User: Which surface does this nanobody cover on its target, an MmcQ/YjbR family DNA-binding protein from Deinococcus?
Target: MKLVSELRSMCAAFPGSRETFPFDHQNLVFKVGGEDRDTHNLAGIWKMYAMVNITEDPLRLLVKCDRVRSAALREQFPAIHPAAYFGGHWIFLPLDGTLPGGLVEELLRTSYQVVVTKSLPGRIRERLSAC
Starting nanobody: EVQLVESGGGLVQPGGSLRLSCAASGFTFSKSIMSWVRQAPGKGLEWVATIDNDGDYIDYVDSVKGRFTISRDNAKKSLYLQMNSLRAEDTAVYYCAKIQLGGGTPGLDYRGQGTLVTVSS

Model: It covers a largely aromatic surface: the target's loop residues F23, Y85 and F86, and W90 on a strand. Numbering runs sequentially along each chain, without an antibody scheme. Every structure and outcome here is computed, and none rests on a binding measurement.

User: What does the binder edit Y57->A do?

Model: In CDR2, Y57 lies against target W90 and hydrogen bonds to it and to the backbone of target F86. Alanine comes out behind the start in the prediction, with no reliable pose. A methyl group is probably too small to replace the ring's packing.

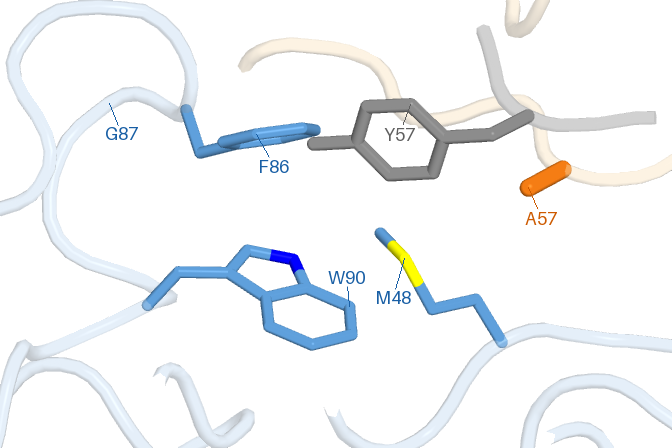
Y57->A beside target F86 and W90, with the old side chain gray, the new one orange and target residues blue. These views use one predicted model apiece and draw its polar contacts as dashes; the description keeps to bonds found in a majority of the models.

User: And G107->Y, in CDR3?

Model: G107 only grazes target Y85. The prediction is about level, so glycine stays. Tyrosine also just grazes Y85, apparently finding nothing to fill. Binder D59 gains a hydrogen bond to target H89, while binder D52 loses contact with target F23.

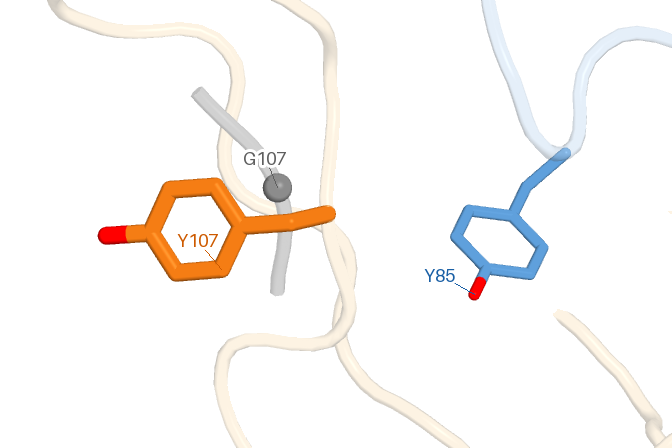
G107->Y beside target Y85.

User: What about Y57->F?

Model: This removes the hydroxyl from the tyrosine that bonds to target F86 and W90. The modelled interaction hardly changes, and the start remains the running best. Phenylalanine loses both hydrogen bonds but rests against target M48, F86 and W90, suggesting that nonpolar packing can stand in for them.

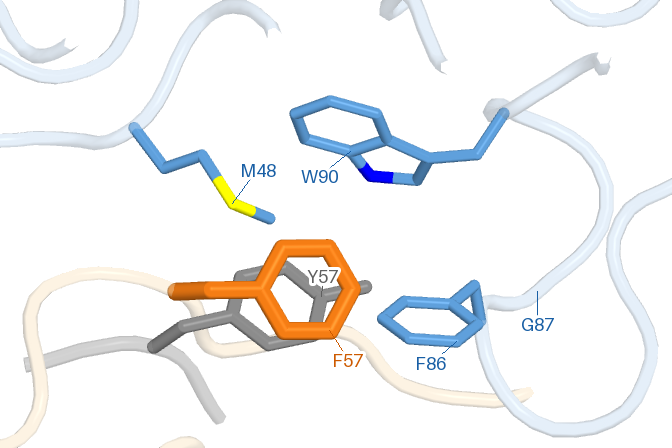
Y57->F with target M48, F86 and W90.

User: How does I33->N fare?

Model: I33, in CDR1, touches target F23 and F86. The variant falls far behind in the prediction and is dropped. It has no dependable pose, but a polar amide is likely a poor partner for two phenyl rings.

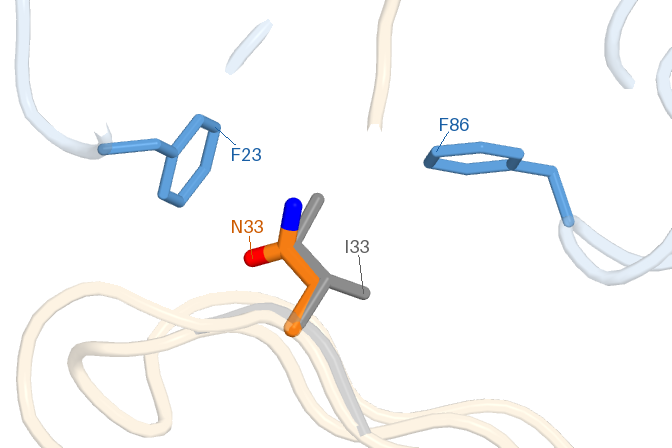
I33->N near target F23 and F86.

User: What happens with D56->E?

Model: D56, in CDR2, hydrogen bonds through its backbone to target K47. The prediction is essentially a tie, so aspartate stays. Glutamate keeps that bond, as expected of a backbone contact, though binder W47 loses its bond to the backbone of target Y85.

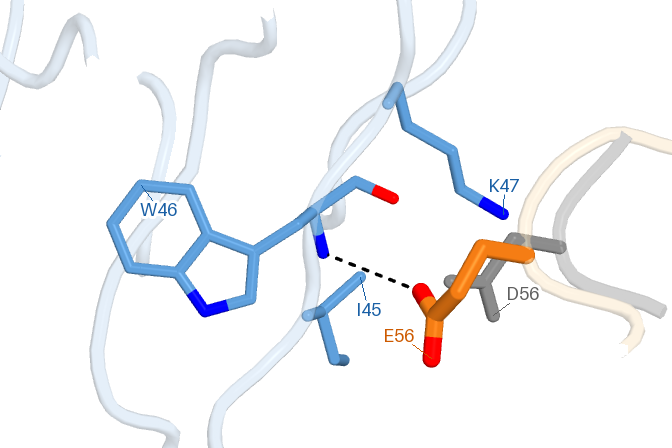
D56->E alongside target I45, W46 and K47.

User: And I99->L + L101->K + P106->L?

Model: In CDR3, I99 contacts target Y85, L101 contacts target F23 and bonds through its backbone to target N27, and P106 brushes target R60. The modelled interaction gets much weaker, and none of the edits is kept. No trustworthy pose emerges. A charge beside F23 may be costly, but the trial cannot separate the three edits.

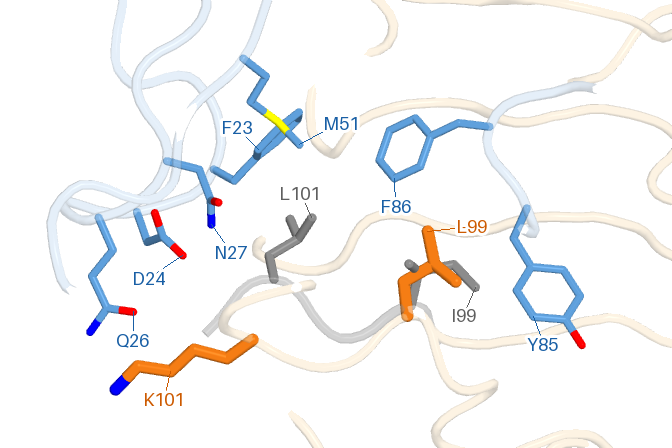
L101->K + I99->L with target F23, N27 and Y85.

User: What does P106->F do?

Model: It replaces the proline that brushes target R60. This design comes out far ahead in the prediction and becomes the running best. F106 nestles among target M51, L62, A83, F86 and F92, although binder D52 leaves target F23. The ring probably fills a hydrophobic pocket that proline leaves empty.

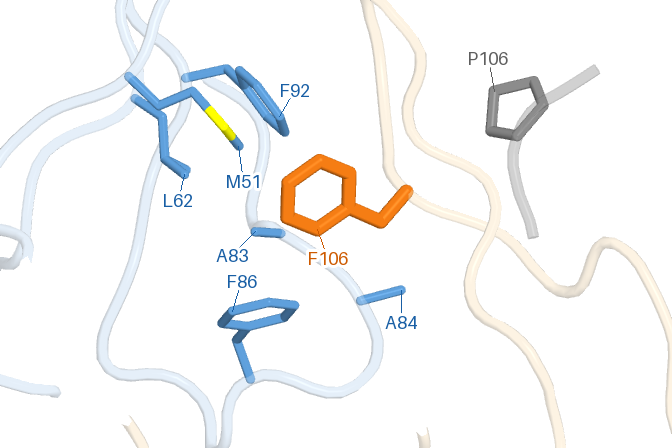
P106->F among target M51, L62, A83, F86 and F92.

User: And its neighbour, T105->F?

Model: T105 makes only glancing contact with target H81, P82 and F92. The modelled interaction gets stronger, so F105 joins F106 in the running best. It lies against target R60, H81 and F92 and forms a backbone-to-backbone hydrogen bond with target A84. Binder D54 also gains a salt bridge to target K31. The broad ring likely covers surface that threonine scarcely reaches.

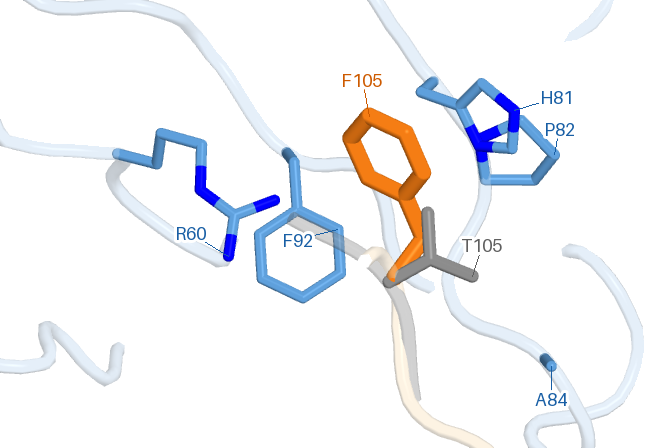
T105->F with target R60, H81, A84 and F92.

User: How about I33->P + F105->V + G107->T?

Model: I33 touches target F23 and F86, F105 covers target R60, H81 and F92, and G107 skims target Y85. The prediction puts this variant far behind the running best, with no reliable pose. Proline might distort the backbone and valine might cover too little, but neither edit is isolated.

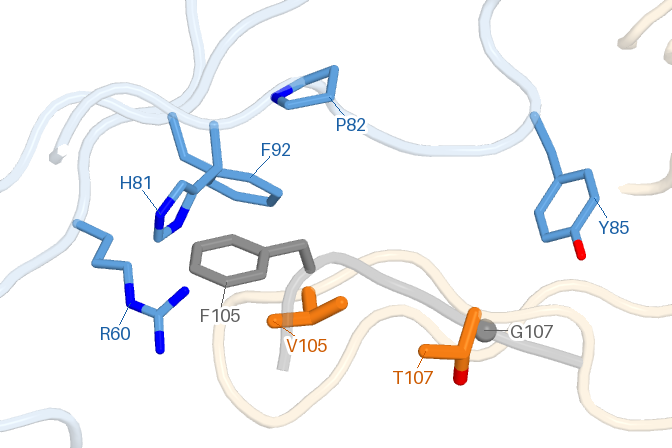
F105->V + G107->T near target R60, H81, Y85 and F92.

User: What does I58->T change?

Model: I58, in CDR2, has no persistent contact with the target. The modelled interaction holds level, and the edit is set aside. Threonine makes no lasting contact either, which may explain the tie, though binder Y57 recovers a hydrogen bond to target W90 that the running best lacks.

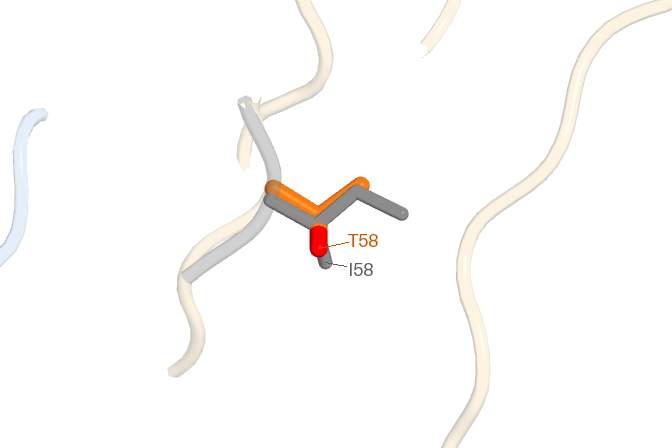
I58->T, with no target residue close enough to draw.

User: And Y57->L?

Model: In the running best, Y57 leans on target F86 and W90 and bonds to the F86 backbone. Neither design leads in the prediction, so tyrosine stays. Leucine keeps the packing without the bond, while binder V37 loses contact with target Y85. Given alanine and phenylalanine, a sizeable nonpolar side chain seems sufficient in this arrangement.

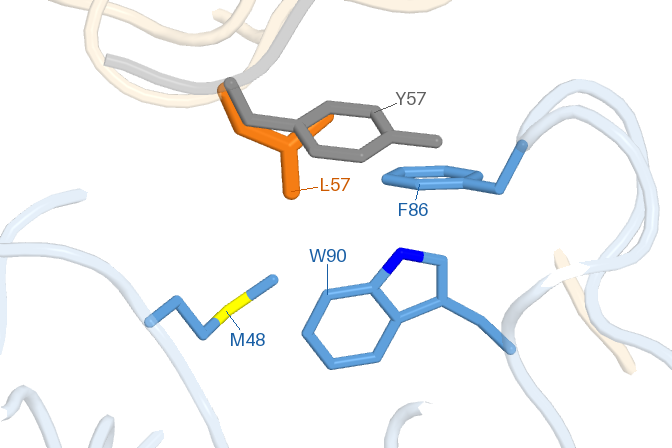
Y57->L beside target M48, F86 and W90.

User: What about K31->Q + D56->S + F105->G?

Model: Binder K31 touches target F23, D56 now has packing and a salt bridge with target K47 besides its backbone bond, and F105 covers target R60, H81 and F92. The modelled interaction gets far weaker, so the running best stands. Q31 still touches F23, S56 keeps only the backbone bond, and G105 hardly reaches R60 and F92. Losing the ring and the salt bridge could both matter.

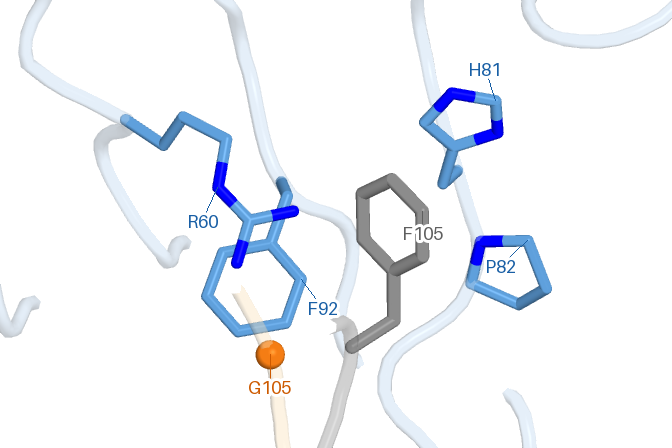
F105->G with target R60, H81, P82 and F92.

User: How does D52->L fare?

Model: D52, in CDR2, has no stable target contact in the running best. The predicted result is about the same, and aspartate stays. Leucine reaches target F23, M48 and F86, binder D56 gains a salt bridge to target K31, and binder Y57 bonds to target W90. These added contacts do not explain the tie.

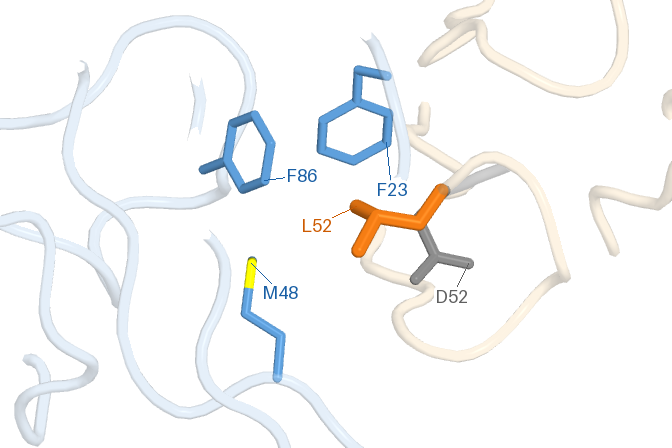
D52->L near target F23, M48 and F86.

User: And F106->S?

Model: F106 sits among target M51, L62, A83, F86 and F92. Serine comes out far behind in the prediction and is discarded. It merely skims target A84 and Y85, and binder F105 loses its packing against target R60 and H81. The F106 ring thus seems both to fill the pocket and to position its neighbour.

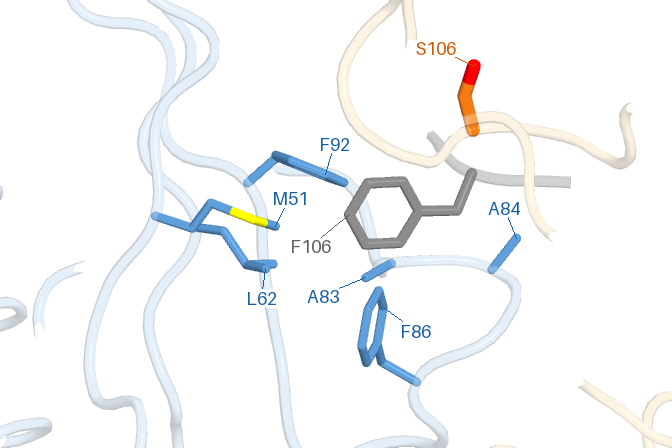
F106->S among target M51, L62, A83, F86 and F92.

User: What happens with D52->L + Y57->L + I58->T?

Model: D52 and I58 lack lasting target contacts, while Y57 engages target F86 and W90. Together the edits make the modelled interaction stronger, and all are kept. L52 meets target M48 and F86, and L57 no longer holds a contact. T58 takes over, lying against F86 and W90, hydrogen bonding to the F86 backbone and, through its own backbone, to W90. Binder D56 trades its backbone bond to target K47 for a bond to the backbone of target M48. Each edit alone is neutral, so the gain probably reflects a joint rearrangement of CDR2.

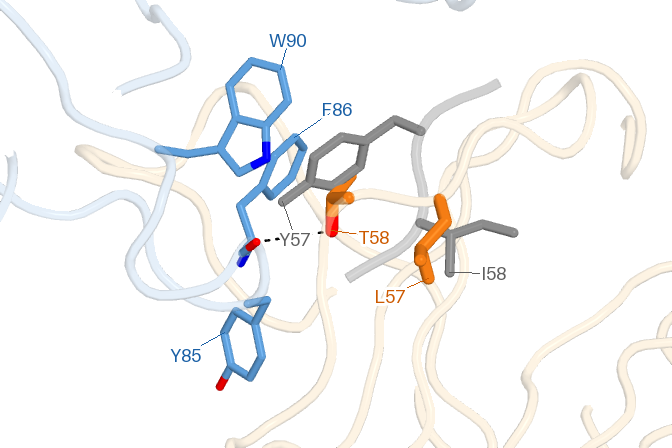
I58->T + Y57->L with target Y85, F86 and W90.

User: Which design is best overall?

Model: The one carrying D52->L + Y57->L + I58->T + T105->F + P106->F, which is far ahead of the start in the prediction and has a confidently modelled interface.
Its sequence: EVQLVESGGGLVQPGGSLRLSCAASGFTFSKSIMSWVRQAPGKGLEWVATILNDGDLTDYVDSVKGRFTISRDNAKKSLYLQMNSLRAEDTAVYYCAKIQLGGGFFGLDYRGQGTLVTVSS

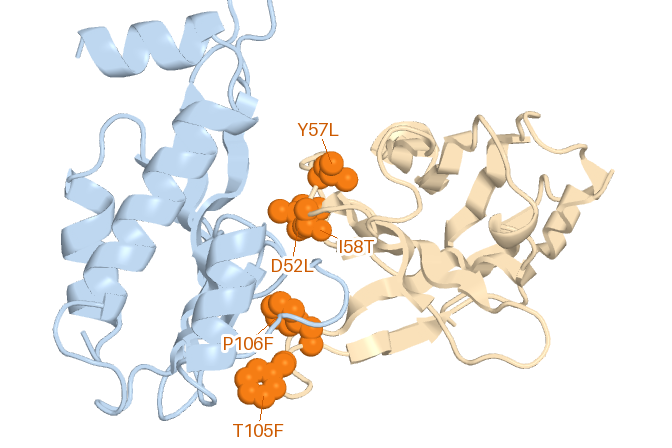
The whole final complex, with the target pale blue, the binder pale orange and side chains that differ from the start as orange spheres.

User: What does this target want from a binder?

Model: Above all, the predictions favor aromatic rings in CDR3: binder F106 in the hydrophobic pocket around target M51, L62 and F92, and binder F105 across target R60, H81 and F92.

They also favor covering target F86 and W90, either with a sizeable side chain at binder position 57 or with L52, L57 and T58 together, so edits that are neutral alone are worth combining. Nonpolar binder I33 suits target F23 and F86. The best model also keeps binder V37, W47, I99 and L108 around target Y85, binder L101 on target F23, and acidic binder D54, D56 and D62 opposite target K31, K47 and R67, though their separate contributions are not established.

The predictions argue against asparagine at binder position 33, serine at 106, and alanine at 57 while that position supplies the packing. Shrinking 105 or putting a charge at 101 also looks unfavorable, but that evidence comes only from combined edits.